Engineer: The target is a barstar family protein from Actinomadura: MTTPPHWLTLTSDPVRAAVDGHACRTRAAFFREAARALAFPDYFGHNWDAFLDCLRDLDRPALTVARADELLADEDPRHLAILLGILAEWEVPTTLAAAPERMPVLRTRLAAALP

The starting minibinder is: MSEEEREAKKREVRRAIDEFKEVFAELVRVAGEEGKKHRGRLYERIIRKAEKVLANPEPTESELRRAYKMVLTFIAVIEEYVAKKRAQ

The predicted pose of the binder on its target:
């Protein structure tokens, strides 16, 4: 992957993350953590359509993920592609953080998943 | 990219758009009248962008690939939603 799109920032610097990729290796765990961090309503349905709907109801949503090399790493790669597709289409400012030694893994996964 | 390759990719995107329209029609049927306006606007945006790429007389390989991937991605989102609604 060469240059990330303008809505996406990759960093190895310390961040104040809303979500920790280590706690979000599966889809189910990601939905729980995102709902907590973004304050989704109790009726959130824990699927991608519900995630999109709740995200669109937020005022200027943004997402910061620590250890992003682990985000959805236990899922079929299509799920990271779905997440990135949603973030890309609605240009949600997103920061993905990873240790310098993990950045090549993250960049490889992003190259495959970004639209 | 050769002209033959461009035309093949255009057909691929067209097939994906046609599939998207089928799953979107099913989403409209299961969403109920109240919910379909909001969700419809979200998903129609995806298809309009892909159709705009095909309307371009000389789309790049990158534009065609992105349109194809985006359409397939949101087909998957809609299929998950429809499957969940049918199980209710």
């Amino acid at each position: 992957m060469t240059t990330p799109p303008h809505w996406l920032t990759l960093t190895s610097d310390p961040v104040r993350a809303a979500v920790d990729g280590h706690a979000c290796r599966t889809r189910a765990a990601f939905f729980r953590e995102a709902a907590r961090a973004l304050a989704f309503p109790d009726y959130f349905g824990h699927n991608w359509d519900a995630f999109l709907d709740c995200l669109r109801d937020l005022d200027r949503p943004a997402l910061t993920v620590a250890r992003a090399d682990e985000l959805l790493a236990d899922e079929d790669p299509r799920h990271l592609a779905i997440l990135l597709g949603i973030l890309a289409e609605w240009e949600v400012p997103t920061t993905l953080a990873a240790a310098p030694e993990r950045m090549p893994v993250l960049r490889t996964r992003l190259a495959a998943a970004l639209p | 990219m050769s002209e033959e390759e461009r035309e093949a990719k255009k057909r691929e995107v067209r097939r994906a758009i046609d599939e998207f329209k089928e799953v979107f029609a099913e989403l409209v049927r299961v969403a109920g009248e109240e919910g379909k306006k909001h969700r419809g606007r979200l998903y129609e945006r995806i298809i309009r962008k892909a159709e705009k790429v095909l309307a371009n007389p000389e789309p790049t390989e990158s534009e065609l690939r992105r349109a194809y991937k985006m359409v397939l991605t949101f087909i998957a989102v809609i299929e998950e939603y429809v499957a969940k609604k049918r199980a209710q």

Analyst: All structures and binding outcomes here are computed, with no experimental measurement behind them.

Engineer: What happens on mutating the binder's arginine 45 to methionine?

Analyst: Arg45, in helix 2, forms a salt bridge with target Glu89, hydrogen-bonds to its backbone and rests against Glu89 and Trp90. Predicted affinity falls sharply, and the variant has no reliable bound structure. Methionine offers length without charge or hydrogen-bond donors, so those polar interactions probably matter.

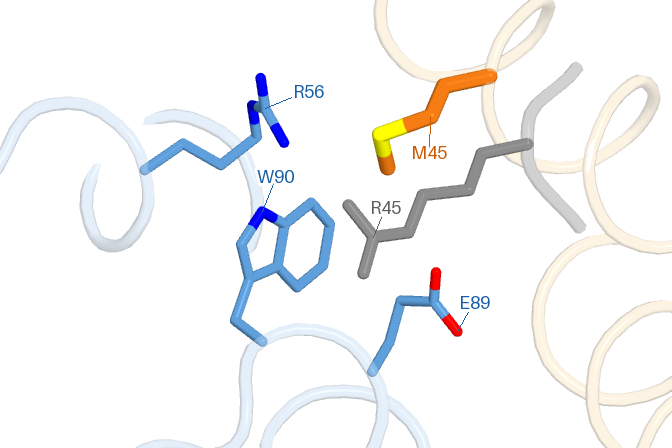
Arginine 45 to methionine near target Arg56, Glu89 and Trp90, with the old side chain gray, the new one orange and target residues blue. Throughout, dashed lines are the polar contacts of just the one model drawn; only those that persist from model to model count as bonds in the text.

Engineer: And phenylalanine 74 to glutamine, in the binder's helix 3?

Analyst: Phe74 lies against target Gly85, Ile86 and Trp90. The variant is predicted to bind far worse, and its placement is uncertain. A polar amide is likely a poor substitute for an aromatic ring on this hydrophobic patch.

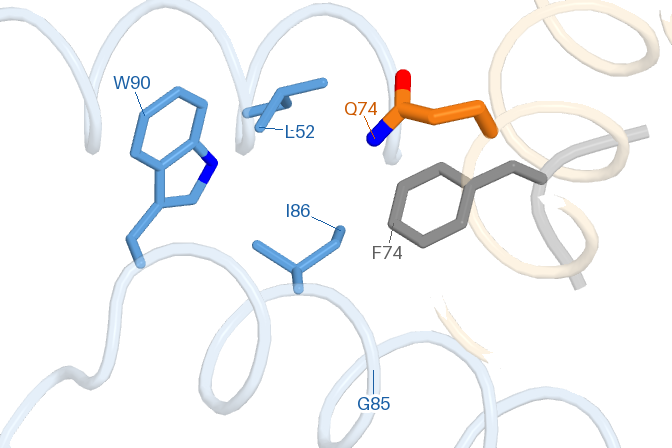
Phenylalanine 74 to glutamine, with target Leu52, Gly85, Ile86 and Trp90.

Engineer: Further along that helix, what about glutamate 80 to arginine?

Analyst: Glu80 pairs with target Arg27, touches Asn47 and Trp48, and hydrogen-bonds to the Trp48 backbone. This is a large predicted loss, with no dependable complex. Reversing the charge would put arginine beside arginine and remove the acceptor for that backbone bond.

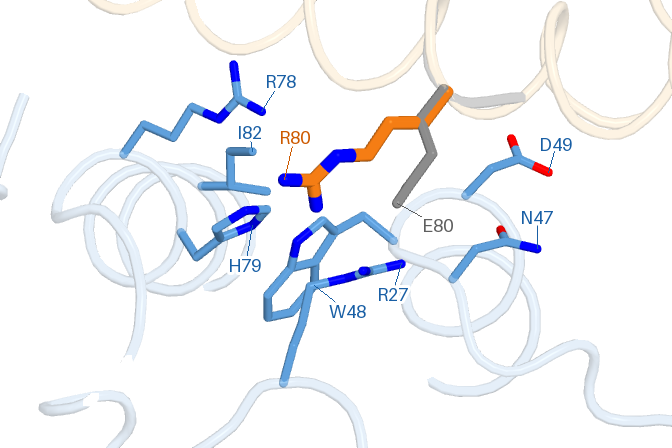
Glutamate 80 to arginine, overlaid on the earlier pose near target Arg27, Asn47, Trp48 and Asp49.

Engineer: How does the neighboring tyrosine 81 to lysine fare?

Analyst: The binder's Tyr81 rests on target Asp49. Predicted binding is greatly reduced, and no convincing docking emerges. Lysine could in principle pair with aspartate, but apparently that cannot replace the ring's packing.

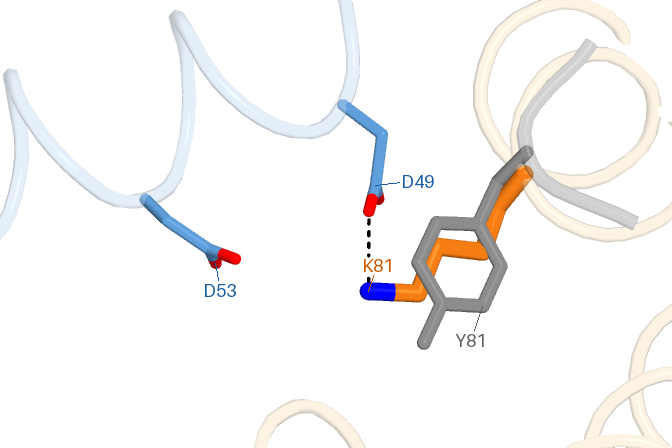
Tyrosine 81 to lysine, with target Asp49 and Asp53.

Engineer: What about the opposite charge, tyrosine 81 to glutamate?

Analyst: This replaces the same contact with target Asp49. The variant ranks far lower, also without a trustworthy pose. Repulsion could contribute, but since both charges lose, the missing tyrosine is the simpler explanation.

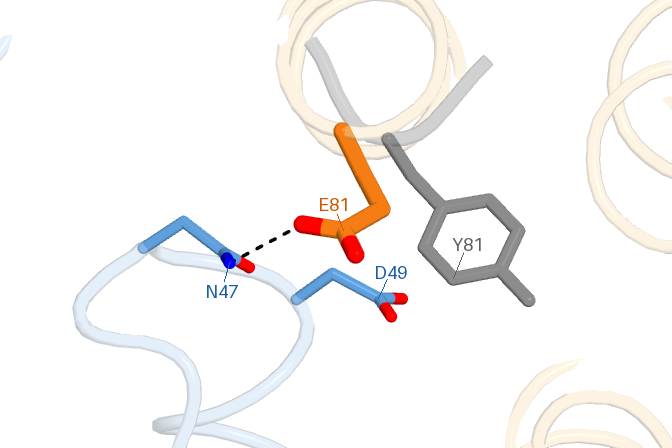
Tyrosine 81 to glutamate, with target Asn47 and Asp49.

Engineer: Back in the binder's helix 2, what does isoleucine 46 to valine do?

Analyst: Ile46 touches target Glu89 and Trp90. Predicted affinity rises, making this variant the running best. Val46 keeps the Glu89 contact and gives up Trp90, while binder Phe74 now also reaches Glu89. Removing one carbon may let the neighboring side chains settle more comfortably.

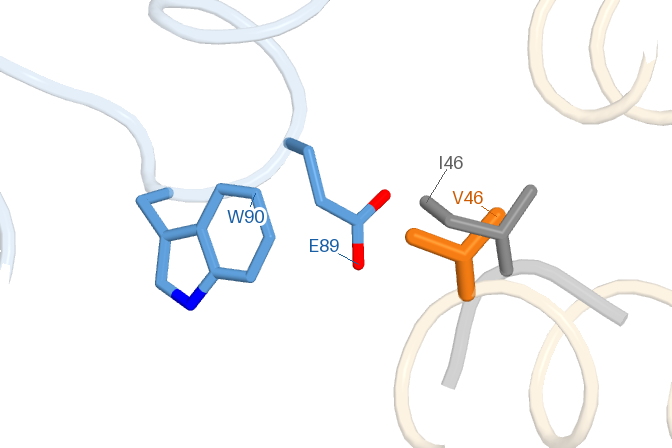
Isoleucine 46 to valine, with target Glu89 and Trp90.

Engineer: With Val46 in place, how does glutamate 80 to arginine come out?

Analyst: Binder Glu80 still pairs with target Arg27 and holds Trp48 through packing and a backbone hydrogen bond. Once again the variant is predicted to bind much worse, with no settled position. The repeat supports the idea that this site wants an acid.

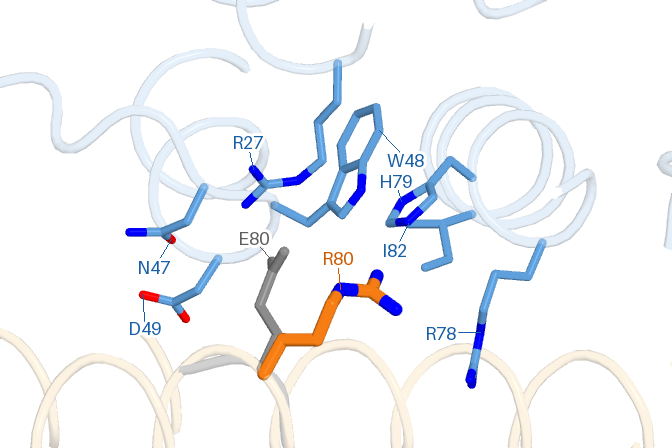
Glutamate 80 to arginine, overlaid on the earlier pose beside target Arg27, Trp48, Arg78 and Ile82.

Engineer: What about histidine 38 to arginine, in the binder's helix 2?

Analyst: His38 hydrogen-bonds to target Asp53. Predicted binding is essentially unchanged, so the running best stays. Arg38 touches Asp53 and forms salt bridges with it and Asp57, but binder Leu42 loses contact with target Trp90. The gains and losses may cancel.

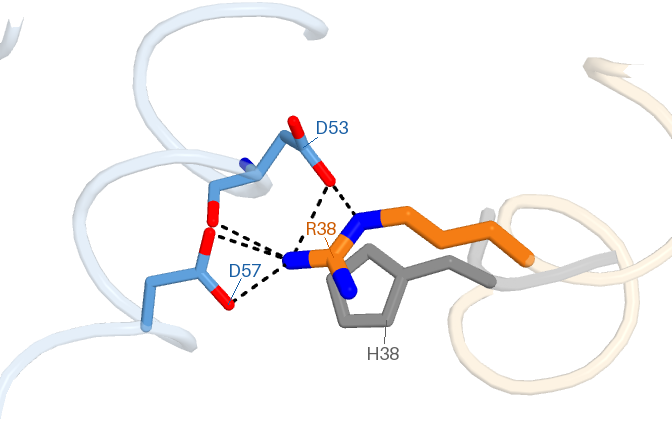
Histidine 38 to arginine, with target Asp53 and Asp57.

Engineer: Suppose histidine 38 to arginine comes together with isoleucine 47 to valine?

Analyst: Binder His38 has its bond to target Asp53, while Ile47, also in helix 2, makes no lasting target contact. The pair gives a predicted gain, and both mutations enter the running best.

Arg38 now bridges to target Asp49 and Asp53. Binder Arg39 trades packing on Asp49 for a hydrogen bond to its backbone and adds a salt bridge with Asp53. Binder Thr73 reaches target Gly85, while Leu42 leaves target Leu52 and Arg56. Val47 has no steady contact either. Since Arg38 alone is neutral, Val47 may help indirectly by adjusting helix packing, but no variant tests it separately.

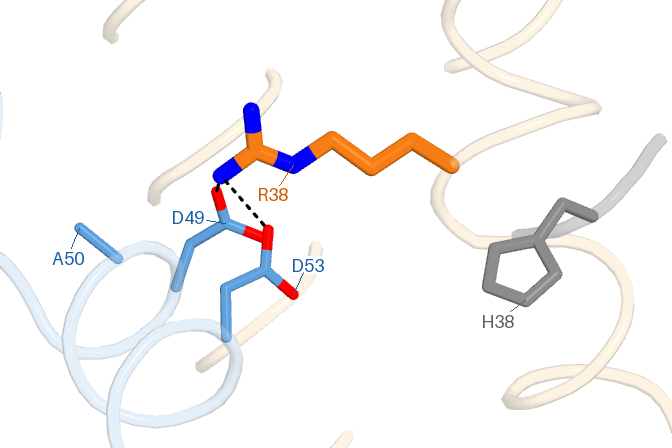
Histidine 38 to arginine, with the old binder overlaid on the new pose near target Asp49, Ala50 and Asp53.

Engineer: From there, what does arginine 38 to methionine do?

Analyst: It removes the binder's salt bridges from that position to target Asp49 and Asp53. Predicted affinity falls steeply, leaving the binding geometry unresolved. Histidine and arginine can both donate hydrogen bonds to aspartate, and methionine probably suffers because it cannot.

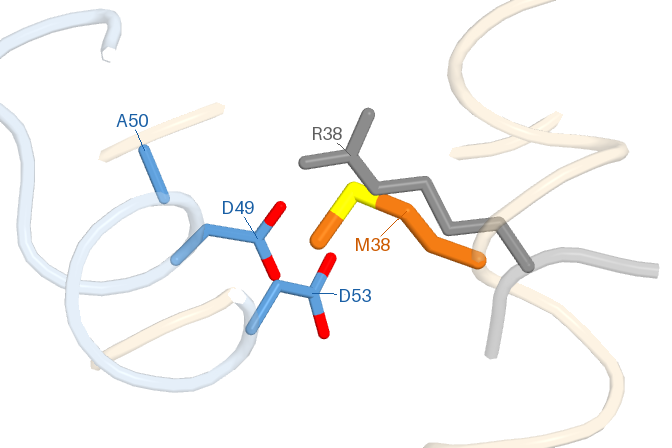
Arginine 38 to methionine, with target Asp49, Ala50 and Asp53.

Engineer: And the binder's tyrosine 81 to tryptophan, which keeps an aromatic side chain?

Analyst: Tyr81 still lies against target Asp49. The variant ranks far below the running best. Trp81 also touches Asp49, so the contacts do not explain the drop. Taken with lysine and glutamate, this suggests that tyrosine's particular shape or hydroxyl matters.

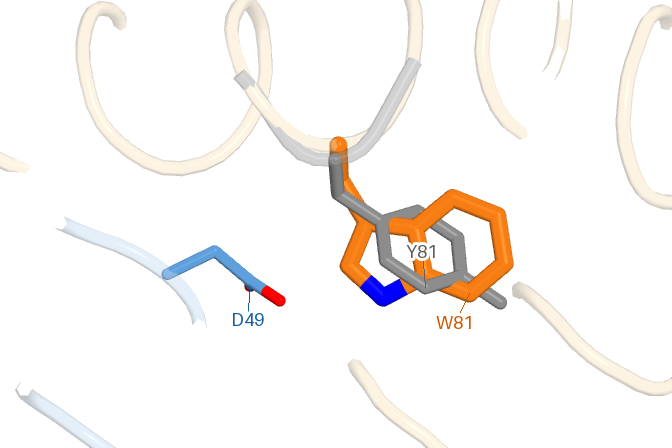
Tyrosine 81 to tryptophan, with target Asp49.

Engineer: What about arginine 39 to lysine with arginine 45 to phenylalanine?

Analyst: Binder Arg39 forms salt bridges with target Asp49 and Asp53 and bonds to the Asp49 backbone. Arg45 holds target Glu89 through charge, packing and a backbone bond. Predicted binding is severely reduced, and the complex is poorly defined. Lysine keeps the charge with less hydrogen-bonding reach, while phenylalanine discards it. The latter echoes the methionine result at 45, but the two effects cannot be separated.

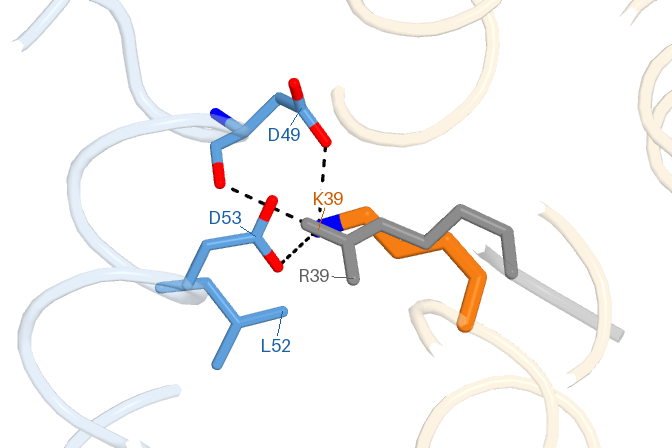
Arginine 39 to lysine, with target Asp49, Leu52 and Asp53.

Engineer: How about arginine 38 to leucine plus lysine 49 to tyrosine?

Analyst: Binder Arg38 pairs with target Asp49 and Asp53, and binder Lys49, in helix 2, pairs with target Glu89. A large predicted loss follows, with no credible bound arrangement. Each mutation removes a positive charge facing an acid, so either or both could be responsible.

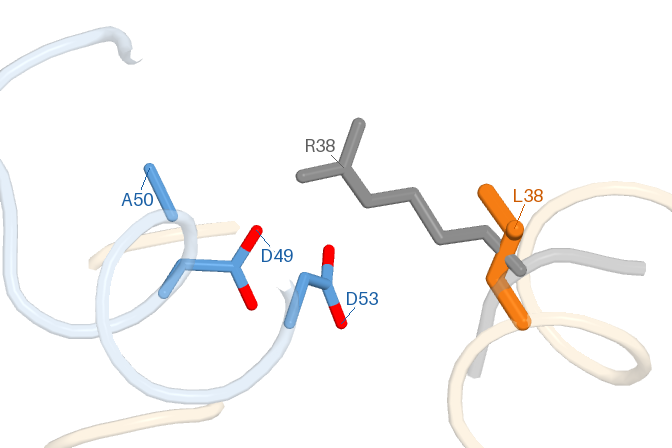
Arginine 38 to leucine, with target Asp49, Ala50 and Asp53.

Engineer: And arginine 38 to phenylalanine with leucine 42 to isoleucine?

Analyst: Binder Arg38 engages the same aspartates, and Leu42, a helical turn away, touches target Trp90. This variant is predicted to bind far worse. Phe38 only grazes target Asp53 and Arg56, and binder Arg39 loses its bond to the Asp49 backbone. Ile42 contacts target Leu52, Glu89 and Trp90, and binder Val77 reaches target Trp48. The added packing seems unable to offset the lost polar interactions, though neither mutation is isolated.

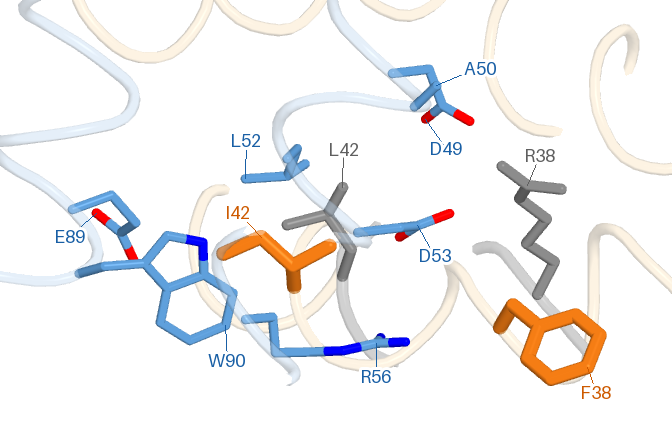
Leucine 42 to isoleucine and arginine 38 to phenylalanine, with target Asp49, Leu52, Asp53, Arg56, Glu89 and Trp90.

Engineer: In the binder's helix 3, what about phenylalanine 74 to leucine with alanine 76 to leucine?

Analyst: Phe74 covers target Ile86, Glu89 and Trp90, and Ala76 touches target Ile82. Predicted affinity drops a long way, and the binder cannot be placed with confidence. Leucine might underfill the ring's space at 74, crowd position 76, or both.

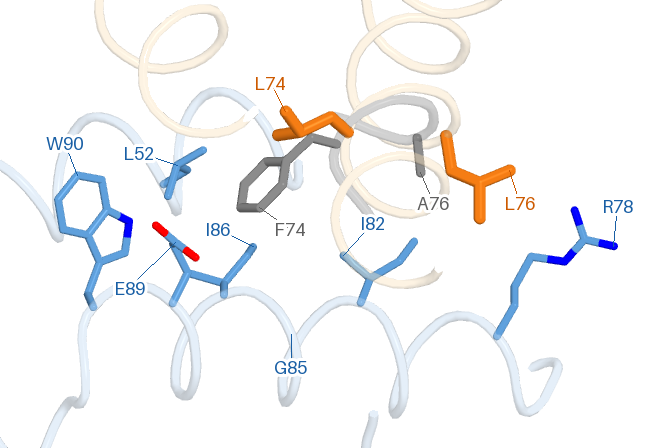
Phenylalanine 74 to leucine and alanine 76 to leucine, with target Ile82, Gly85, Ile86, Glu89 and Trp90.

Engineer: What does alanine 76 to isoleucine do by itself?

Analyst: Binder Ala76 sets just a methyl group against target Ile82. The variant ranks much lower. Ile76 keeps that contact, and binder Glu80 even gains packing on target Asn47 and a bond to the Asp49 backbone, so the contacts give no clear reason. A bulkier, branched side chain may fit poorly or destabilize the helix.

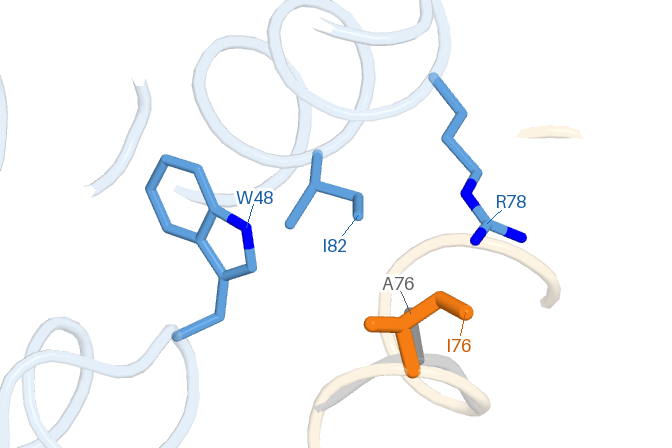
Alanine 76 to isoleucine, with target Trp48, Arg78 and Ile82.

Engineer: And lysine 69 to methionine, earlier in that helix?

Analyst: Binder Lys69 hydrogen-bonds to the backbone of target Ala112 and Leu114 and touches Pro115, at the chain's end. Predicted binding is improved, and this variant becomes the running best. Met69 lies against Ala113 and Pro115, while binder Arg65 gains backbone hydrogen bonds to target Ala111 and Leu114. Methionine probably suits these nonpolar side chains, with Arg65 taking over the polar role.

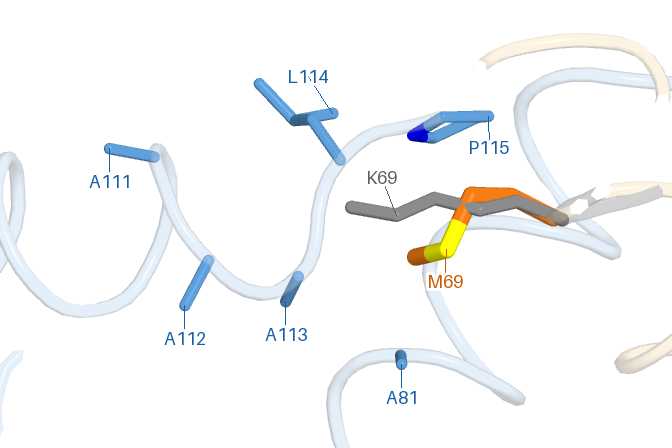
Lysine 69 to methionine, with target Ala81, Ala111, Ala112, Ala113, Leu114 and Pro115.

Engineer: Which design is the best overall?

Analyst: The one carrying histidine 38 to arginine, isoleucine 46 to valine, isoleucine 47 to valine and lysine 69 to methionine. It is predicted to bind far better than the start, with a confidently modelled interface. Its sequence is: MSEEEREAKKREVRRAIDEFKEVFAELVRVAGEEGKKRRGRLYERVVRKAEKVLANPEPTESELRRAYMMVLTFIAVIEEYVAKKRAQ

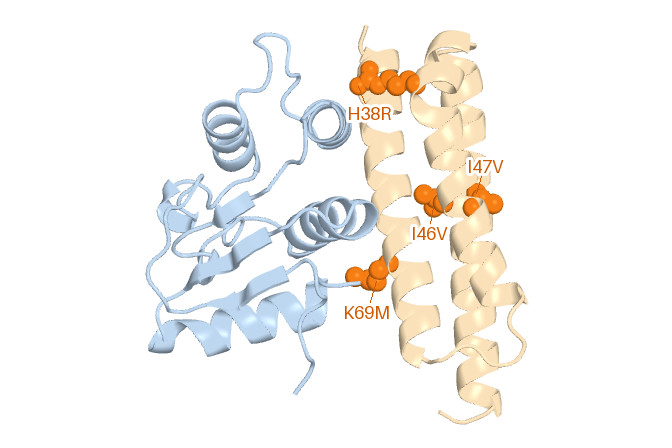
The final complex, with the target pale blue, the binder pale orange and side chains that differ from the start as orange spheres.

Engineer: So what does this target want from a binder?

Analyst: The predictions favor matched charges around a closely fitted hydrophobic patch. On the binder's helix 2, Arg38 and Arg39 face target Asp49 and Asp53, while Arg45 and Lys49 face target Glu89. The evidence is clearest at 38 and 45, since 39 and 49 change only in pairs. Valine is favored at 46, and at 47 in combination with Arg38.

On helix 3, they favor Phe74 against target Ile86 and Trp90, small Ala76 against Ile82, acidic Glu80 for Arg27 and the Trp48 backbone, and Tyr81 against Asp49. At the target's C-terminus, they favor nonpolar Met69, with binder Arg65 supplying backbone hydrogen bonds.

They disfavor hydrophobic replacements for the basic residues facing acids, a positive charge at 80, a polar amide at 74, added bulk at 76 and every tested substitute for Tyr81. Extra contacts alone do not assure a predicted gain.